The target was holo-[acyl-carrier-protein] synthase from Salmonella enteritidis PT4.

Target sequence: MAILGLGTDIVEIARIEAVISRSGERLARRVLSDNEWAIWETHQQPVRFLAKRFAVKEAAAKAFGTGIRNGLAFNQFEVFNDELGKPRLRLWGEALTLAEKLGVAHMHVTLADERHYACATVILES

Starting minibinder sequence: SRREELTDLLVAQVDPEVDFEIYMRLMKKVIAQIVEDLGLTSEDFRQILSEVERRMKAIYDRAHS

Modelled complex:
Amino acid sequence: MAILGLGTDIVEIARIEAVISRSGERLARRVLSDNEWAIWETHQQPVRFLAKRFAVKEAAAKAFGTGIRNGLAFNQFEVFNDELGKPRLRLWGEALTLAEKLGVAHMHVTLADERHYACATVILES
Amino acid sequence: SRREELTDLLVAQVDPEVDFEIYMRLMKKVIAQIVEDLGLTSEDFRQILSEVERRMKAIYDRAHS
Repeated sequence: MAILGLGTDIVEIARIEAVISRSGERLARRVLSDNEWAIWETHQQPVRFLAKRFAVKEAAAKAFGTGIRNGLAFNQFEVFNDELGKPRLRLWGEALTLAEKLGVAHMHVTLADERHYACATVILES
Repeated sequence: SRREELTDLLVAQVDPEVDFEIYMRLMKKVIAQIVEDLGLTSEDFRQILSEVERRMKAIYDRAHS
């Protein structure tokens, strides 16, 4: 087992709220997969939900070393909870292709929050 | 070592815009989960947390000097 990459991102929740106030659902449409969007639409804490997803996806992009560019998009990274309630990543499109090229066998997602911030770390292992 | 590699990678991610106390509170939770996910020990947790805190504090002190 080798660590291929690690990324961490911290997101101020009020910043996400401000973006939503200015542009409505535009950020959510760019960030969320279709499955995540379905959850977000009726979520009791939509700003925090979006902030957490944004933090995980930024952390993932940093772990791959590329950022969100060159054909990568946030909606190619989907965060879900497995049967044990643990956050996991599912990849699509260019993100999946990149993971396969790099030999990623395992992805670990950690997510923590407090009143004002959400923090996520993504680890890629071979 | 695995412990040293994780510490290096975590510290490399730091951006001192977030308040140090808030950052370390969040990082403690994150490191605890990483240790569990990778099957590391309680000693690894304490060593990683201690070294991350020490190195991040130094970065914060330089950024705010």

All structures and binding outcomes here were predicted by computation, and none came from an assay.

### Step 1: p.Leu6Ile/p.Leu38Arg

Introducing p.Leu6Ile/p.Leu38Arg into the binder sharply lowered its predicted affinity, so the start remained the best design so far. Ile6 only grazed target Ile3, where leucine had packed. Arg38 left target His108 to lie against Ile3 and form a salt bridge with Glu125. The new charge pair apparently could not make up for disturbed hydrophobic packing, though either mutation could have been responsible.

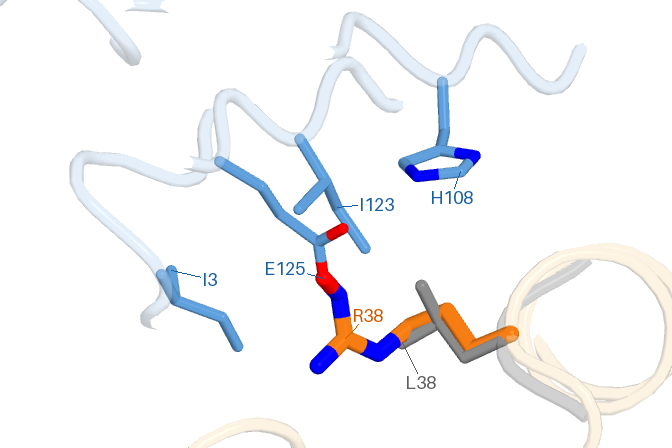
The p.Leu38Arg site, with the old side chain gray, the new one orange, and target Ile3, His108, Ile123 and Glu125 blue. Only one of the repeated predictions is pictured each time, with dashes for its possible hydrogen bonds; a bond that most other predictions lack is treated as absent in the text.

### Step 2: p.Leu10Gly/p.Met27His

Taken together, p.Leu10Gly/p.Met27His strongly disfavored predicted binding and was dropped. Leu10 had rested on target Leu6, while Met27 had brushed target Thr8 and Cys119. The mutant could not be placed reliably, leaving its contacts unknown. Glycine removes a side chain and destabilizes helices, a plausible cause, but the more polar histidine may have contributed.

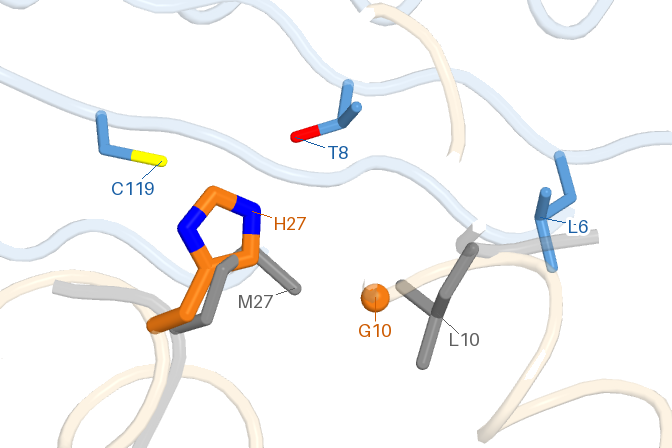
The p.Leu10Gly/p.Met27His sites with target Leu6, Thr8 and Cys119.

### Step 3: p.Arg2Asn/p.Lys29Tyr

Under p.Arg2Asn/p.Lys29Tyr, computed affinity held steady, and the pair was not kept. Hydrogen bonds to the backbone of target Met1 and Asp113 gave way to packing, with Asn2 on target Ile3 and Tyr29 on target Thr110 and Ala112. Those bonds therefore seemed replaceable.

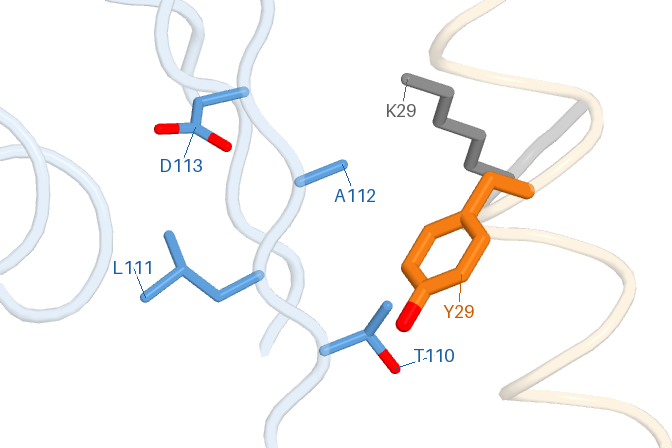
The p.Lys29Tyr site with target Thr110, Leu111, Ala112 and Asp113.

### Step 4: p.Gln33Trp/p.Ile34Tyr

Relative to the best design so far, p.Gln33Trp/p.Ile34Tyr made a far poorer predicted binder and was discarded. In the binder's second helix, Gln33 had lain against target Thr110 and Ile34 against target Ile123. No dependable binding arrangement emerged afterward, perhaps because the aromatic rings were too bulky to fit against these strands.

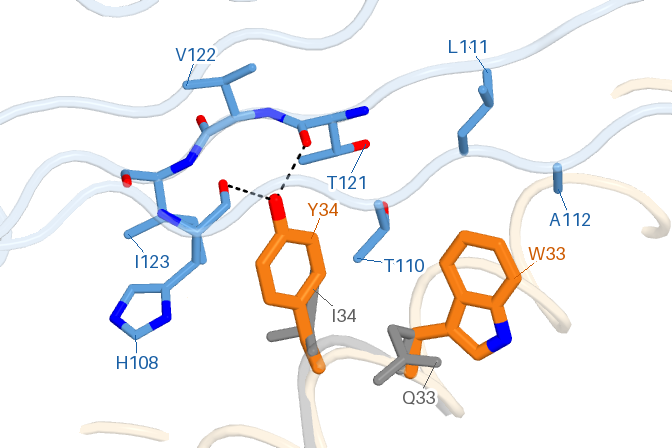
The p.Gln33Trp/p.Ile34Tyr sites with target residues including Thr110, Thr121 and Ile123.

### Step 5: p.Gln13Asn

For p.Gln13Asn, the predicted shift in binding was essentially nil, so the start stayed. The shorter amide in the first helix lost contact with target Leu6 but still packed against Gly7 and Thr8 and bonded to the Thr8 backbone, which apparently sufficed.

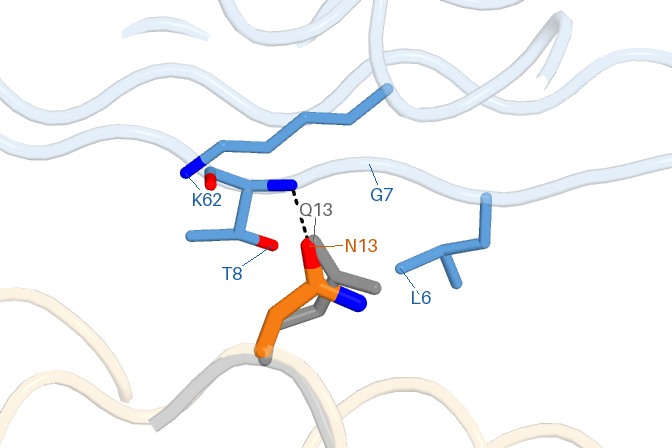
The p.Gln13Asn site with target Leu6, Gly7, Thr8 and Lys62.

### Step 6: p.Gln47Leu

Once p.Gln47Leu was introduced, modelled binding was neither tighter nor weaker, and the mutation was set aside. This fit its location in the third helix, where neither side chain made lasting contact with the target.

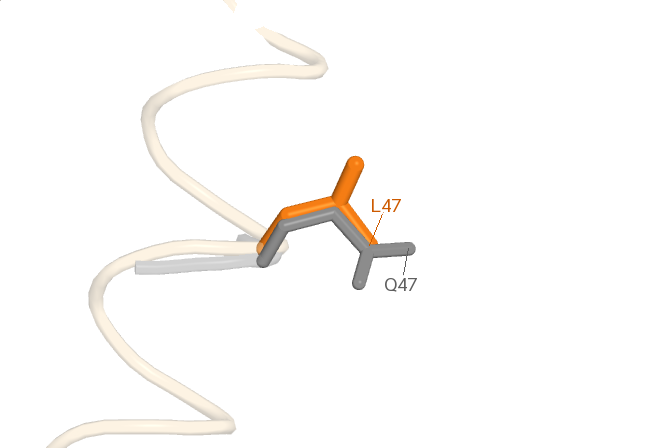
The p.Gln47Leu site, with no target residue close enough to draw.

### Step 7: p.Arg25Glu

Introducing p.Arg25Glu left predicted affinity about the same, and it was not retained. Arg25 had formed a salt bridge with target Glu114, whereas Glu25 touched it despite their like charges. Charge pairing with this target loop seemed to matter little.

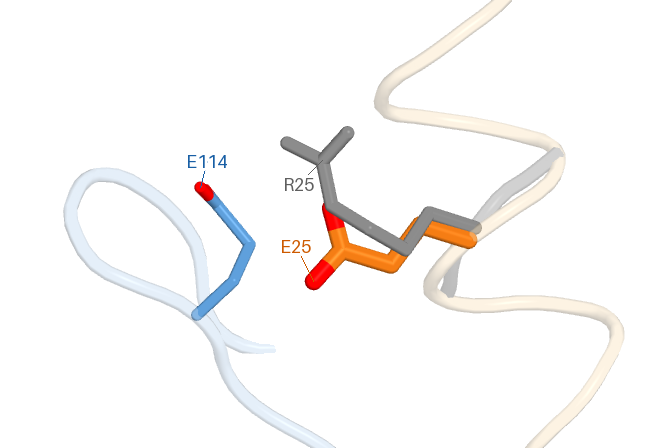
The p.Arg25Glu site with target Glu114.

### Step 8: p.Val18Ala/p.Leu38His

As a pair, p.Val18Ala/p.Leu38His disfavored computed binding and was rejected. Shortening Val18 in the binder's loop removed its packing against target Tyr117. His38 stayed against target His108 and added a hydrogen bond to Glu125. Reduced hydrophobic contact at either site could explain the decline.

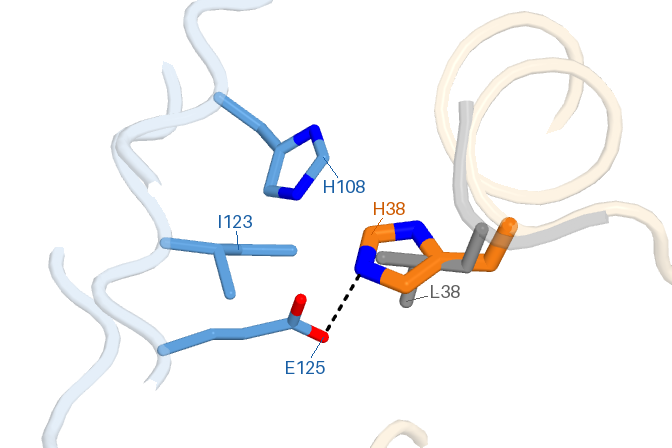
The p.Leu38His site with target His108, Ile123 and Glu125.

### Step 9: p.Glu5Arg/p.Leu38Phe

Under p.Glu5Arg/p.Leu38Phe, predicted affinity went up slightly, and this became the best design so far. Arg5 only skimmed target Ile3, where Glu5 had packed. Phe38 kept leucine's contact with target His108 and also reached Ile3, Ile123 and Glu125. The ring's broader coverage was a plausible reason, although neither mutation was tested alone.

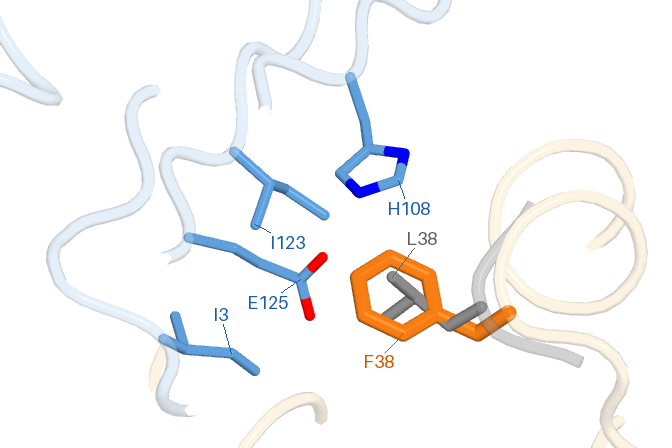
The p.Leu38Phe site with target Ile3, His108, Ile123 and Glu125.

### Step 10: p.Gln13Asn/p.Asp15Gln

Compared with the best design so far, p.Gln13Asn/p.Asp15Gln gave a slightly better predicted binder and was carried forward. Asn13 preserved the hydrogen bonds to the backbone of target Leu6 and Thr8. In the binder's loop, Asp15 had made no stable contact, but Gln15 lay against target Ile10 and bonded to its backbone, possibly extending the grip along that strand.

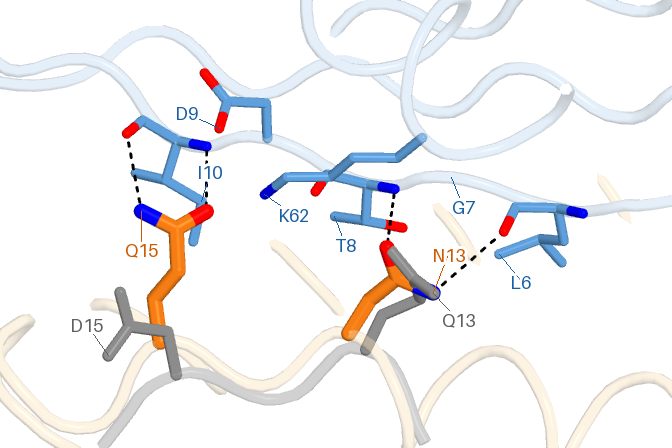
The p.Gln13Asn/p.Asp15Gln sites with target Leu6 through Ile10 and Lys62.

### Step 11: p.Arg2Ile/p.Asn13Gln/p.Gln15Ile

For p.Arg2Ile/p.Asn13Gln/p.Gln15Ile, computed binding moved in no clear direction, and none was kept. Ile2 exchanged polar links to target Met1 and Glu125 for packing on Ile3. Gln13 regained packing on target Leu6, while Ile15 touched target Asp9 and Ile10 without the backbone bond. Gains and losses may have cancelled.

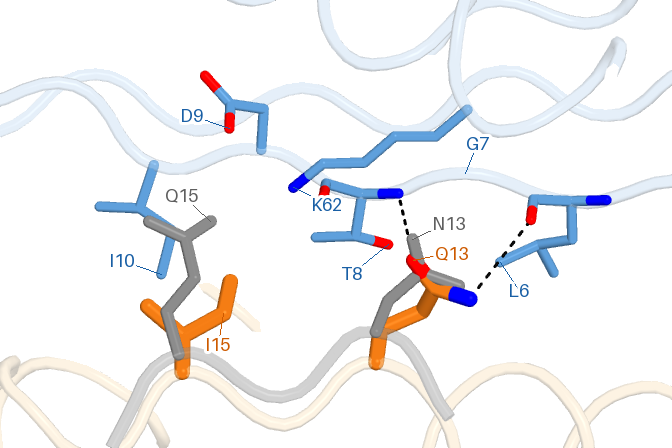
The p.Asn13Gln/p.Gln15Ile sites with target Leu6 through Ile10 and Lys62.

### Step 12: p.Tyr23Glu

With p.Tyr23Glu in place, predicted binding was neither stronger nor weaker, so tyrosine stayed. Both side chains rested against target Ile10, suggesting that this contact did not require a ring.

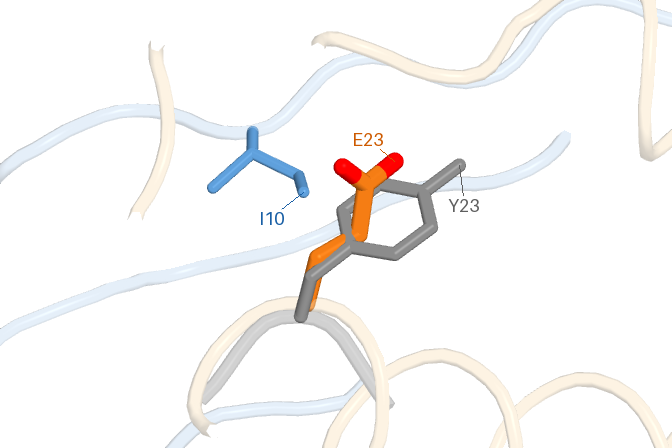
The p.Tyr23Glu site with target Ile10.

### Step 13: p.Asn13Gln

Introducing p.Asn13Gln slightly lowered predicted affinity, so asparagine remained. Gln13 made the same backbone bonds and added packing on target Leu6, so the contacts did not explain the dip. Given the neutral exchange in step 5, any preference for asparagine looked small and dependent on context.

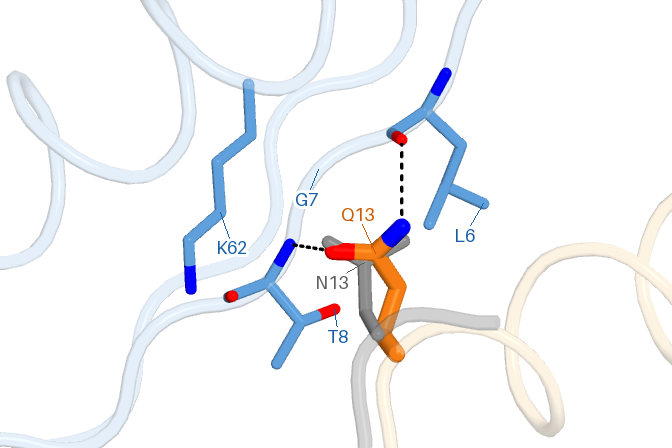
The p.Asn13Gln site with target Leu6, Gly7, Thr8 and Lys62.

### Step 14: p.Met56Ser

Taken on its own, p.Met56Ser appeared to favor modelled binding slightly and joined the best design so far. Neither residue at this third-helix position engaged the target steadily, and the interface offered no explanation.

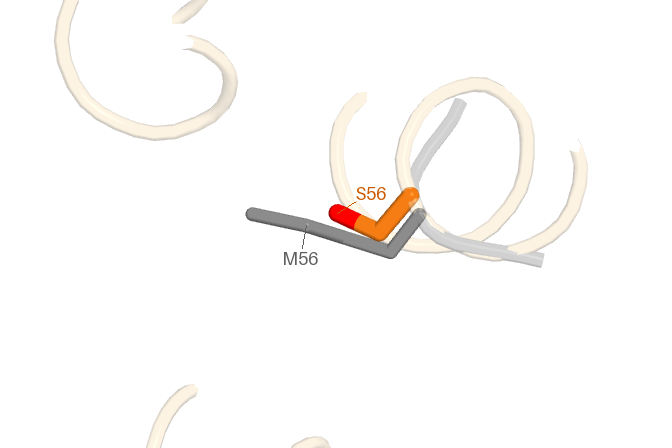
The p.Met56Ser site, with no target residue near enough to show.

### Step 15: p.Arg25His/p.Gln33Thr/p.Phe38Ile

Under p.Arg25His/p.Gln33Thr/p.Phe38Ile, expected affinity held level, and the set was not adopted. His25 touched target Glu114 without a salt bridge, Thr33 stayed on target Thr110, and Ile38 retained only target His108. In this combination, a smaller hydrophobic residue seemed adequate at binder position 38.

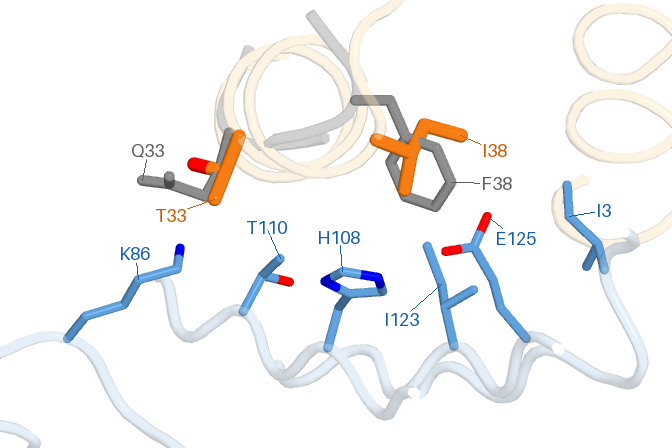
The p.Gln33Thr/p.Phe38Ile sites with target residues including Ile3, His108, Thr110 and Ile123.

### Step 16: p.Val30Asn

Relative to the best design so far, p.Val30Asn made an equivalent predicted binder and was left out. Val30 had packed against target Thr121, whereas Asn30 hydrogen-bonded to target Thr110 and Thr121. Threonine offers both a methyl and a hydroxyl group, which may explain why either partner suited it.

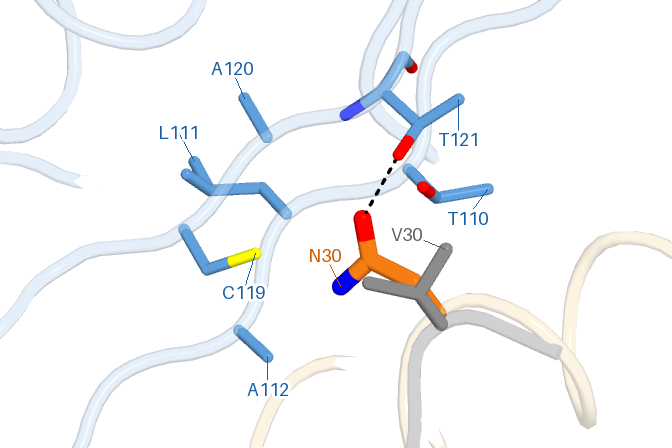
The p.Val30Asn site with target residues including Thr110, Cys119 and Thr121.

### Step 17: p.Arg2Ile/p.Arg25Glu/p.Asp37Glu

For p.Arg2Ile/p.Arg25Glu/p.Asp37Glu, predicted binding moved slightly upward, and all three mutations were carried forward. Ile2 traded a salt bridge with target Glu125 for packing on Ile3, and Glu25 gave up the bridge to target Glu114. Asp37 had paired with target Lys86, while the longer Glu37 also paired with target Arg88 and hydrogen-bonded to His108. That reach may have helped, but its effect was not isolated.

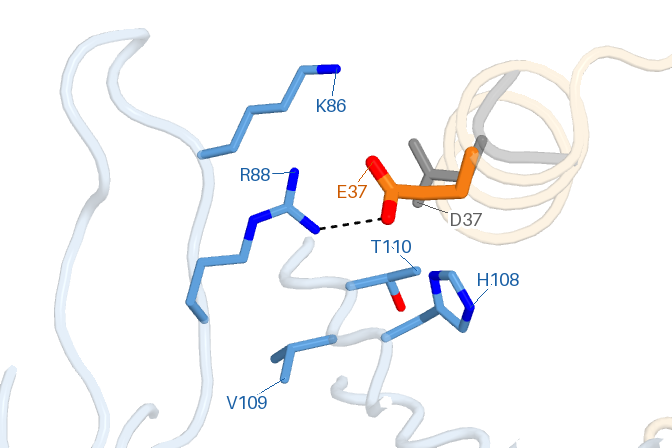
The p.Asp37Glu site with target residues including Lys86, Arg88 and His108.

### Step 18: p.Glu25Arg/p.Glu37Met

Once p.Glu25Arg/p.Glu37Met was introduced, computed binding was about as tight as before, so both glutamates stayed. Arg25 restored the salt bridge to target Glu114, while Met37 lost those to target Lys86 and Arg88 and simply leaned on His108. Either the changes offset each other or these bridges contributed little.

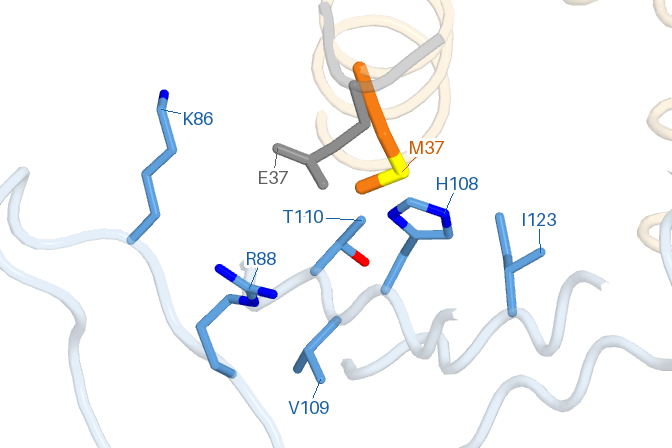
The p.Glu37Met site with target residues including Lys86, Arg88, His108 and Ile123.

### Step 19: p.Leu6Met/p.Glu25Tyr

Introducing p.Leu6Met/p.Glu25Tyr kept predicted affinity roughly unchanged, and the pair was not taken up. Met6 held on to target Ile3 and also reached Ile123, while Tyr25 met target Glu114 without charge repulsion. These seemingly favorable changes brought no evident net benefit.

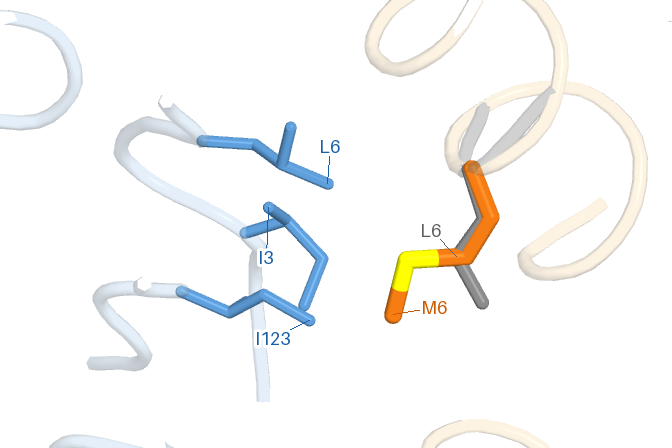
The p.Leu6Met site with target Ile3, Leu6 and Ile123.

### The resulting design

The best design overall came from step 17. It carried p.Arg2Ile/p.Glu5Arg/p.Gln13Asn/p.Asp15Gln/p.Arg25Glu/p.Asp37Glu/p.Leu38Phe/p.Met56Ser. Although each accepted step was slight, its predicted binding was far better than the start's, and its interface was modelled with confidence.

Final sequence: SIRERLTDLLVANVQPEVDFEIYMELMKKVIAQIVEEFGLTSEDFRQILSEVERRSKAIYDRAHS

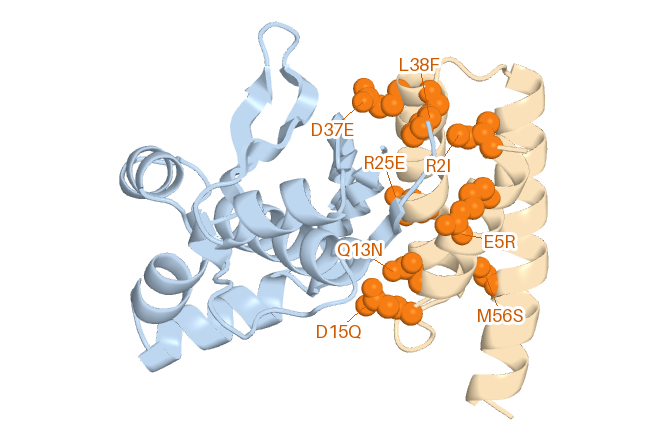
The whole final complex, with the target pale blue, the binder pale orange and side chains that differ from the start as orange spheres.

### What this target wants from a binder

The predictions favored hydrophobic packing across the target's strands, supported by hydrogen bonds to their backbone. In the binder's first helix, Ile2, Leu6, Leu9 and Leu10 covered target Ile3 and Leu6. Amides at binder positions 13 and 15 bonded to the backbone of target Leu6, Thr8 and Ile10. Binder Val18, Ile22 and Leu26 covered the patch around target Ile10, Ala112 and Tyr117, though positions 22 and 26 were never varied.

Farther along the second helix, the favored design placed Ile34 on target Ile123 and a hydrophobic residue at position 38 on target His108, with phenylalanine retained and isoleucine tolerated. Binder Glu37 complemented target Lys86 and Arg88 without being shown to be essential. Binder positions 2, 23, 25, 29 and 30 accepted quite different chemistry.

The predictions disfavored variants with large aromatics at binder positions 33 and 34, with Leu10 or Val18 cut short, or with arginine or histidine at position 38. Each warning came from paired mutations, so p.Leu6Ile and p.Met27His also remained suspect. An added salt bridge or hydrogen bond was no guarantee of better predicted binding.